# Mutating a nanobody against a bacterial RNA polymerase sigma factor

## The starting interface

The starting design is a 118-residue nanobody that sets all three CDR loops against a largely helical surface of a bacterial RNA polymerase sigma factor. All structures and binding changes here are computed predictions, unconfirmed by measurement.

Target: MGLDVEALYRKYGDMVLGRCRTLLRNEADAQETCQEIFLRVHRYRGRFRHEASPSTYLFRVTTTTCLNKIRSRKRRREDLQDEPMPVPVEDSVLANHEIRDLVSRVLAEADEKTQACVIYHYVDGMTHQEVGDLMGLSAAAIRKRIGTFRRKLAKDPPAWLDRPDL

Starting binder: QVQLVEYGGGSVQAGGYLRLSCVASGSIDAFRSVGWYRQAPGKERELVASIAFGGSTKYADSVKGRFTISRDNAKNTVYLQMNSLKPEDTAVYYCAARGFGGSGETYWGQGTQVTVSS

In silico complex, binder last:
Amino acid sequence: MGLDVEALYRKYGDMVLGRCRTLLRNEADAQETCQEIFLRVHRYRGRFRHEASPSTYLFRVTTTTCLNKIRSRKRRREDLQDEPMPVPVEDSVLANHEIRDLVSRVLAEADEKTQACVIYHYVDGMTHQEVGDLMGLSAAAIRKRIGTFRRKLAKDPPAWLDRPDL
Amino acid sequence: QVQLVEYGGGSVQAGGYLRLSCVASGSIDAFRSVGWYRQAPGKERELVASIAFGGSTKYADSVKGRFTISRDNAKNTVYLQMNSLKPEDTAVYYCAARGFGGSGETYWGQGTQVTVSS
């Protein structure tokens, strides 16, 4: 079947936008980035057509795109002003300021695969098994990557690291 | 926004079985989790079973081994197969879908009554 990006936007747009809001913490940036993601899907529709799970693919692409945008803005010393969030993030185990701290640390300390693991686990509330299912890795591999990240934080541990529900 | 409609509730004798279906108006594979909750009279609503985005399932201890959750993404339908039913399984069963991130929303169906007679 040929790719119908408008249909994909109707099906998955809310998920993509929600993730952009969570990671970018700025409504204008979230809207722009969501549009960019679906434009990329249209542009590279041959590659996307080979994906067995459109929802999983979009979820992963959104995560990496948002992280890259944050990295680029920090490199340029842009003002990173959070906007108030109108609705609490029910599935996140971290408060909004803790998400910002986590993202900053993971960008500084981890490779891209580990960045995704950490975001899925701490921001999205996924278990190691769920992250493994998403990424095509064993739960043990996920645990190892998250453990390595946590050890790097030991030099200057954030307050949220020692919470028992994490 | 998604609408959820439950089917398959009814009355059955203890030891019997029922299969609940939840049909969604939109994609159920775009939610953080989809699943079933139940609420007996005078009690709080409790999780029965759920399927996470990555496919992992979760069950309440009281139903493990007796209930099975599954989904059909092509039909936007979530199922709950309930075997070896007990009178304490009597409740209104609700389909629920929980969003990711900033949406934070949980969408609920209208509920379907399940009654298990001794």

Numbering is sequential along each chain, not by an antibody scheme. In CDR1, Ser27 rests on target Lys11, Asp29 hydrogen-bonds to target Tyr12, and Ala30 lies against target Tyr12 and Met15. Binder Arg32 bonds to the backbone of target Asp124 and Gly125 and forms a salt bridge with Glu130.

In CDR2, Ala52 and Ser56 also meet target Glu130, while Phe53 covers a mostly hydrophobic target patch around Met15, Phe59, Met126 and Leu134. In CDR3, Phe100 shares that patch and Arg98 pairs with target Asp91.

## CDR1 and CDR2 along the target helices

What F53I with K58N does to predicted binding is strengthen it, and this mutant becomes the current lead. Binder Ile53 keeps only target Phe59 from the phenylalanine's broad footprint, and position 58 makes no lasting contact before or after. Binder Arg32 gains packing with target Met126, and binder Ser56 with target Asp133, but the contacts do not clearly explain the improvement.

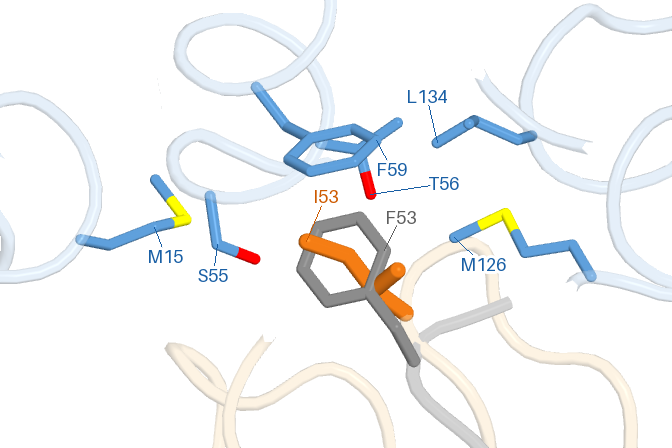
F53I beside target Met15, Phe59, Met126 and Leu134, with the old side chain gray, the new one orange and target residues blue. Only one of the repeated predictions is pictured each time, with dashes for its possible hydrogen bonds; some don't hold up in repeat predictions, and the text doesn't count them.

For the modelled complex, A30V with A52T is a strongly affinity-reducing change. Binder Val30 still meets target Tyr12, and binder Thr52 adds a hydrogen bond to target Asp133. However, binder Arg32 loses its salt bridge and Ile53 leaves target Phe59, suggesting that branched side chains fit poorly at one or both sites.

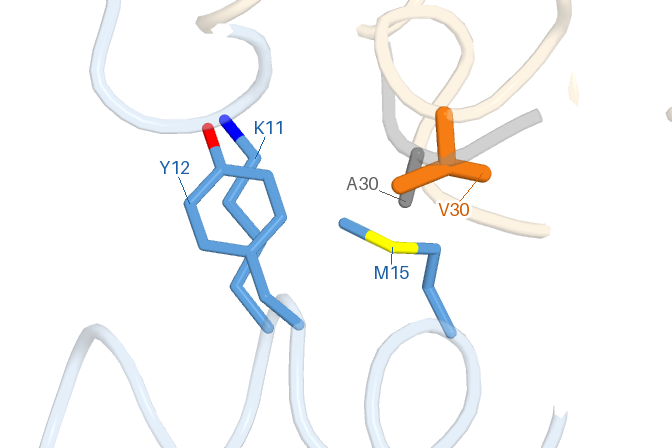
A30V beside target Lys11, Tyr12 and Met15.

Once S27G and S56E are in the sequence, predicted affinity is far lower, and the binder has no reliable placement. In the current lead, Ser27 hydrogen-bonds to the backbone of target Lys11, and Ser56 to target Asp133. Glycine may loosen CDR1, while glutamate would bring negative charge to an already acidic surface.

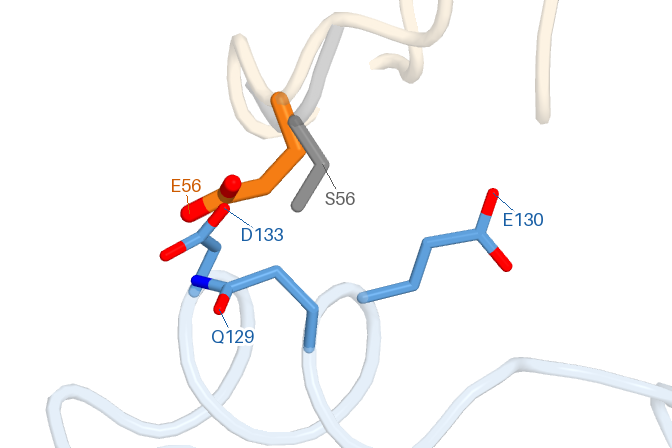
S56E laid onto the earlier pose, beside target Gln129, Glu130 and Asp133.

Relative to the current lead, A30Q with A52K is predicted to bind far worse. No dependable pose emerges. Lysine might seem suited to target Glu130, but both binder alanines already sit against the target, at Tyr12 and Glu130 respectively, so longer side chains may lack room.

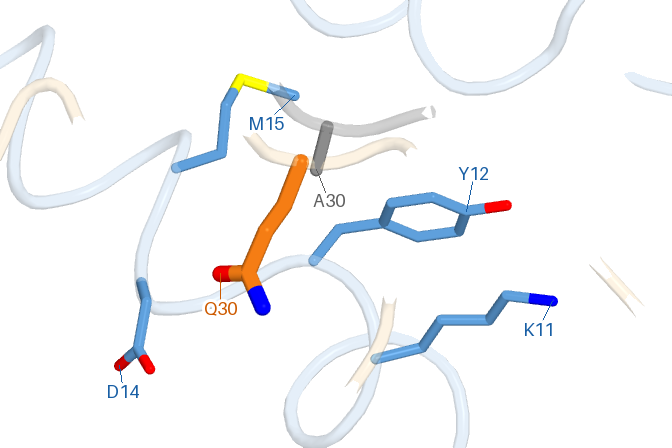
A30Q beside target Lys11, Tyr12, Asp14 and Met15.

## CDR3 and the small residues of the neighboring loops

As for G101R with G102P, the binder ends up with better predicted binding, and both mutations join the current lead. The glycines only graze the target. Arg101 lies against target Thr22, Ile99 and Val123 and hydrogen-bonds to Ser92, Asn96 and the Leu94 backbone. Binder Pro102 meets target Gly18 and Met85, and binder Ser103 gains a backbone hydrogen bond with target Val89. Arginine's long stem and polar tip plausibly suit this mixed surface, while proline may stiffen the loop.

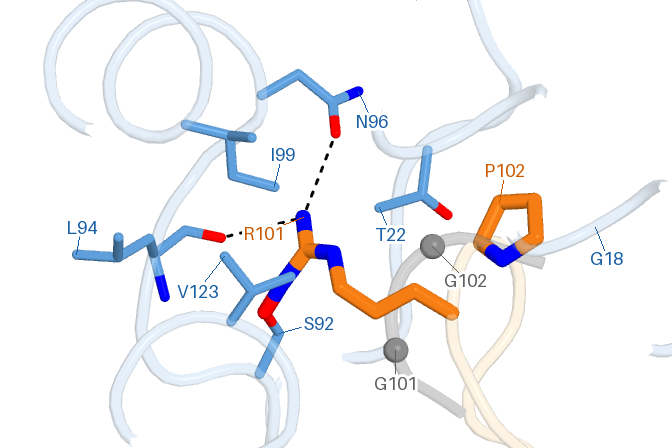
G101R and G102P among target Gly18, Thr22, Ser92, Leu94, Asn96, Ile99 and Val123.

Introducing G54V and R101G sharply decreases computed affinity. Binder Val54 packs against target Leu134, which glycine only brushed, but position 101 loses its whole network. The pose shifts, and binder Ala52 and Ser56 leave target Glu130. Losing the arginine is a likely cause, though valine may contribute.

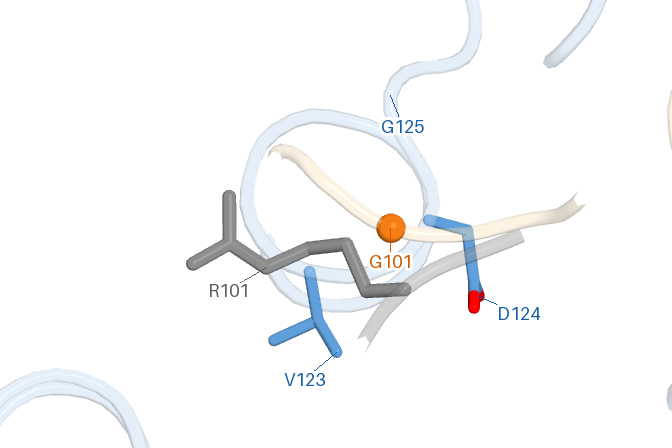
R101G near target Val123, Asp124 and Gly125, with the old binder laid onto the new pose.

The effect of A30V with G54V is to weaken predicted binding greatly, leaving no well-defined complex even with Arg101 present. In the current lead, Ala30 sits against target Tyr12 and Met15, and Gly54 skims target Thr56, Asp133 and Leu134. Valine may crowd either spot.

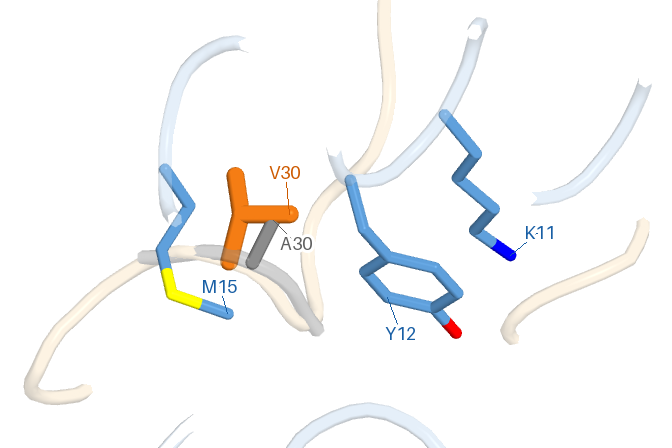
A30V next to target Lys11, Tyr12 and Met15.

For the binder on this target, S27T with G54R is predicted to cut affinity severely. The mutant cannot be placed with confidence. Threonine adds a branch beside target Lys11, and arginine may be too bulky for a position where even glycine grazes the target.

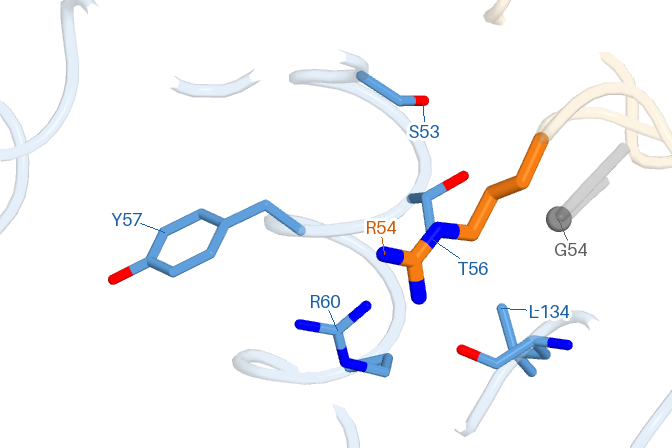
G54R laid onto the earlier pose, near target Ser53, Thr56, Tyr57, Arg60 and Leu134.

With S27W and F100V in place, expected affinity is much lower, and the binding geometry is unresolved. Valine probably cannot reach target Met15 and Phe59 as binder Phe100 does, and tryptophan may not fit where serine meets target Lys11.

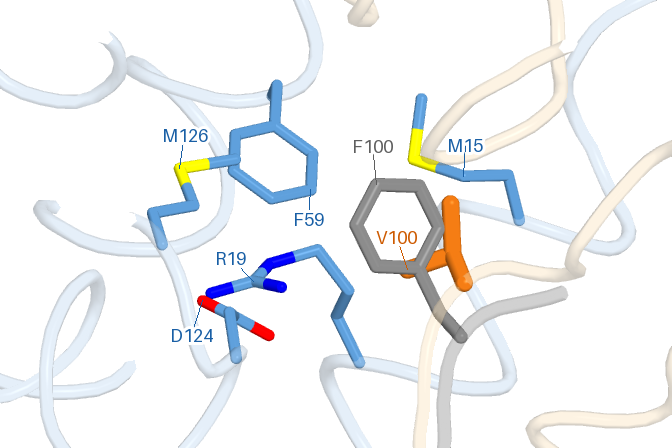
F100V among target Met15, Arg19, Phe59, Asp124 and Met126.

## Polar contacts and the target's loop

Against the current lead, R32N with S103E is computed to bind far worse, without a trustworthy pose. Asparagine lacks the reach and charge with which binder Arg32 links the target backbone to Glu130. Binder Ser103 bonds to target Val89 through its backbone, so glutamate there could face repulsion from target Glu90 and Asp91.

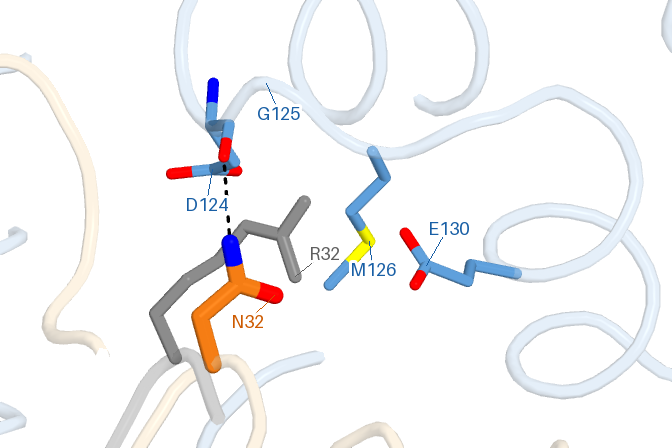
R32N beside target Asp124, Gly125, Met126 and Glu130.

With A30S and R101L, the binder ends up binding far worse in the prediction. Both positions change partners: Ser30 merely brushes target Gln35 and Leu39, while Leu101 meets target Tyr9 and Gln31. Binder Phe100 also loses target Met15. Leucine cannot supply arginine's side-chain hydrogen bonds, which may help explain the displacement.

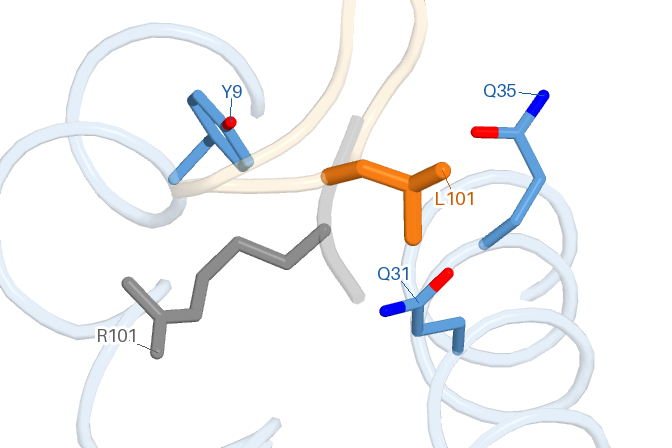
R101L near target Tyr9, Gln31 and Gln35, with the old binder laid onto the new pose.

Introducing S56R and E105I decreases predicted affinity. Binder Arg56 replaces serine's hydrogen bond to target Asp133 with a salt bridge, and position 105 loses its faint touch on target Val89. The pose shifts, taking binder Phe100 off target Met15 and binder Arg101 off target Thr22 and Leu94. The new charge pair apparently does not repay those losses.

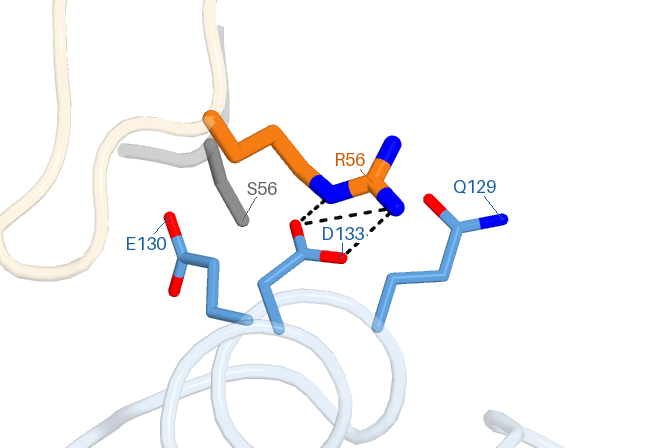
S56R beside target Gln129, Glu130 and Asp133.

What P102K with G104P does to modelled binding is weaken it. Binder Lys102 only grazes target Asp91, giving up proline's packing against Gly18 and Met85, and binder Pro104 finds no stable partner. The backbone bond from binder Ser103 to target Val89 also goes, so moving the proline may reshape the loop unfavorably.

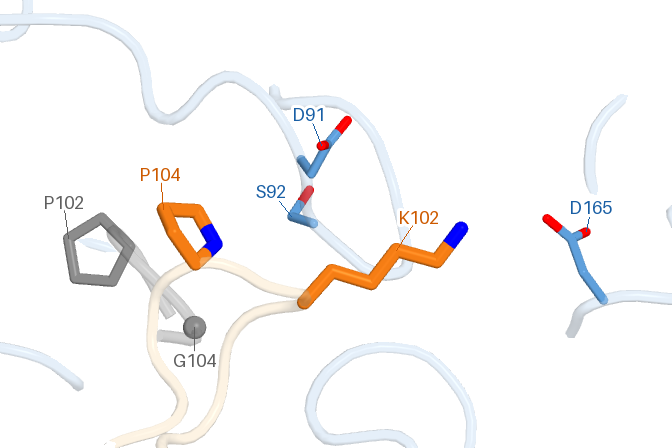
P102K and G104P near target Asp91, Ser92 and Asp165, with the old binder laid onto the new pose.

For the computed complex, S27A with R32K is roughly affinity-neutral, and the current lead stays. Binder Ala27 still rests on target Lys11. Binder Lys32 keeps the bond to the target's Asp124 backbone but loses Gly125, Met126 and Glu130. New contacts, from binder Ile53 to target Thr56 and binder Phe100 to target Met126, may compensate.

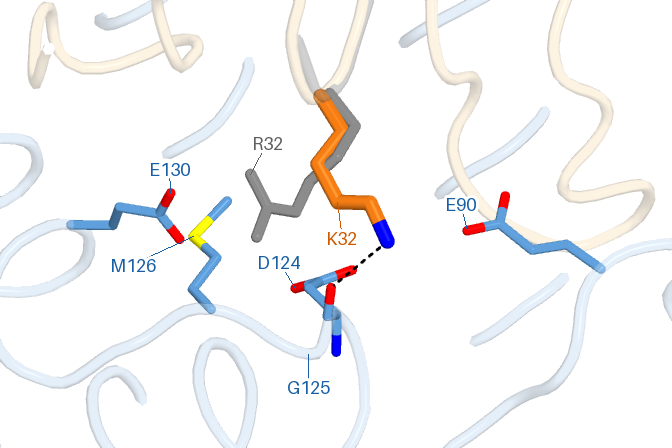
R32K among target Glu90, Asp124, Gly125, Met126 and Glu130.

## The hydrophobic patch around target Phe59

Once I53F and G99D are in the sequence, predicted affinity is higher, and both are carried forward. Where isoleucine reaches only target Phe59, the restored ring also covers Met15, Ser55, Thr56, Met126 and Leu134. Binder Asp99, like the glycine, has no persistent contact. Broader packing is a plausible reason, but the earlier mutant that removed this ring also improved, and neither isolates position 53.

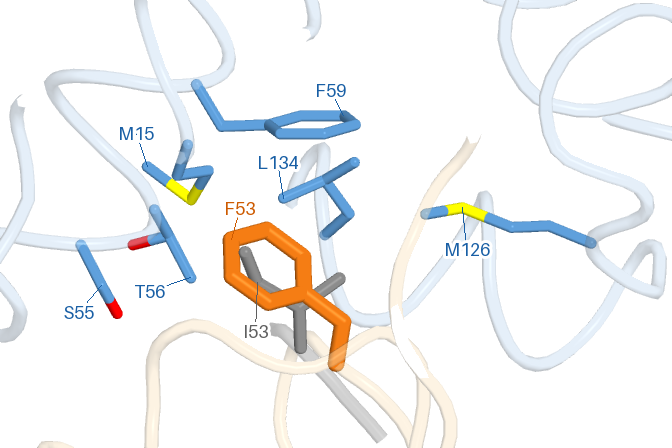
I53F among target Met15, Ser55, Thr56, Phe59, Met126 and Leu134.

Relative to this new lead, F53P with F100Y is expected to bind far worse, and no convincing pose is found. Proline removes the ring and constrains the CDR2 backbone. Tyrosine adds a hydroxyl that may be costly to bury near target Met15, Phe59 and Met126.

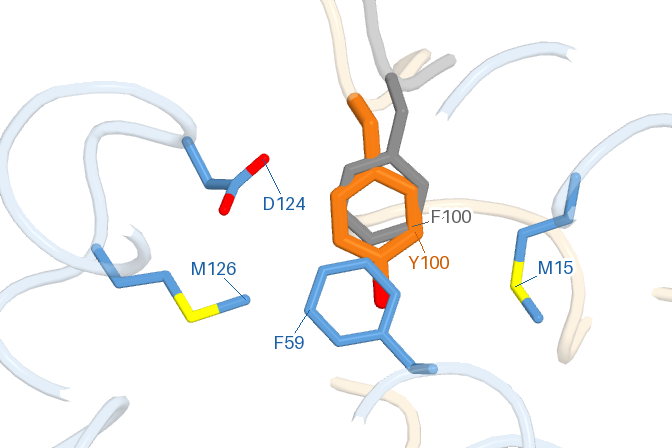
F100Y laid onto the earlier pose, beside target Met15, Phe59, Asp124 and Met126.

As for F53R with G104Y, modelled binding ends up much weaker, with the binder's position uncertain. Arginine would put a charge into the hydrophobic patch, a likely penalty. Binder Gly104 has no steady contact to lose, though tyrosine could alter the loop.

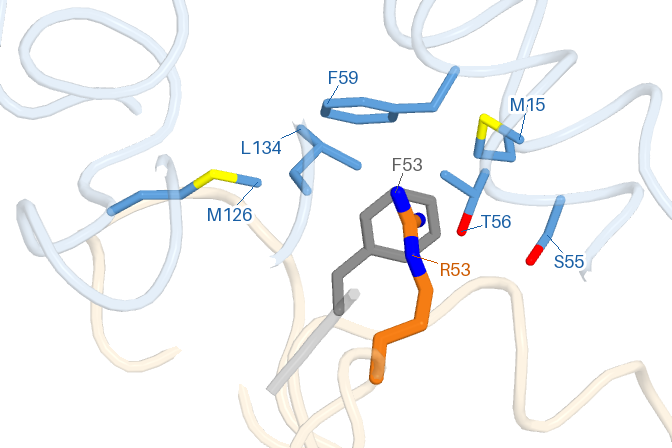
F53R among target Met15, Ser55, Thr56, Phe59, Met126 and Leu134.

Introducing F53M and R101G lowers predicted affinity. Binder Met53 retains only target Phe59 and Leu134, and binder Gly101 trades arginine's network for a backbone bond to target Asp124. The pose shifts, and binder Phe100 and Pro102 lose target Met15 and Gly18, respectively. Thinner packing in either loop could account for the decline.

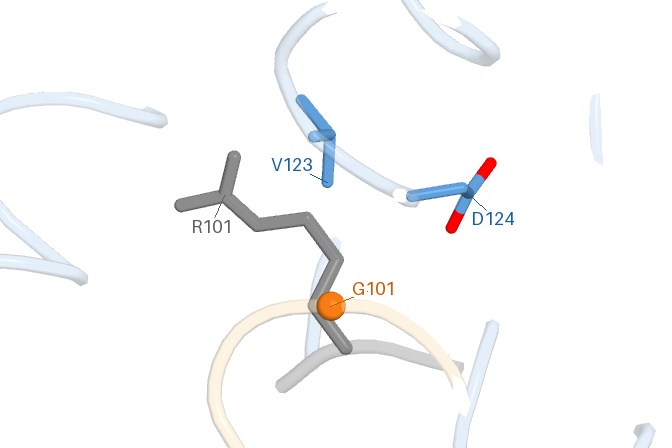
R101G near target Val123 and Asp124, with the old binder laid onto the new pose.

## The whole interface

The best design carries K58N, G99D, G101R and G102P, with Phe53 restored. It is predicted to bind far better than the start, and its interface is modelled with confidence.

Final binder: QVQLVEYGGGSVQAGGYLRLSCVASGSIDAFRSVGWYRQAPGKERELVASIAFGGSTNYADSVKGRFTISRDNAKNTVYLQMNSLKPEDTAVYYCAARDFRPSGETYWGQGTQVTVSS

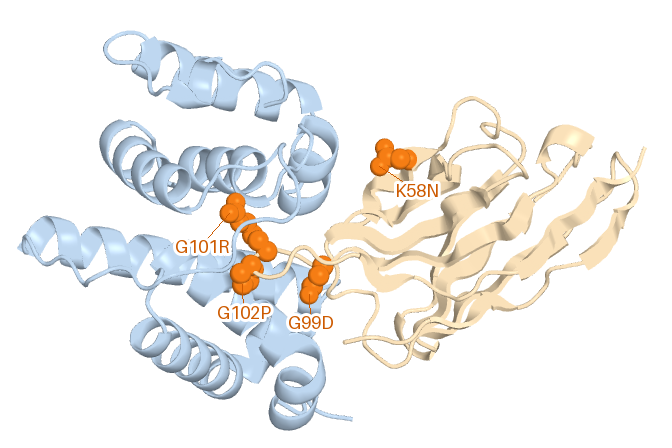
The final complex, with the target pale blue, the binder pale orange and side chains that differ from the start as orange spheres.

The predictions favor hydrophobic side chains at binder positions 53 and 100, over target Met15, Phe59 and Met126. The best design has phenylalanine at both, although isoleucine is workable at 53. They also favor the binder pair Arg101 and Pro102, which extends packing and hydrogen bonding toward target Gly18, Thr22 and Asn96. Binder position 32 suits a long, positive side chain, arginine or lysine, near the target's Asp124 backbone. Binder Asp29, Ser56 and Arg98 supply polar contacts to target Tyr12, Asp133 and Glu90, respectively, while binder Asn58 and Asp99 have no demonstrated role of their own.

Because mutations come in pairs, advice on any single position is an inference. With that limit, the predictions favor keeping binder positions 27, 30, 52, 54 and 56 small, avoiding charge or proline at 53, and retaining Arg101. They do not favor adding a hydrogen bond or salt bridge at the edge when it comes with lost packing on the hydrophobic patch.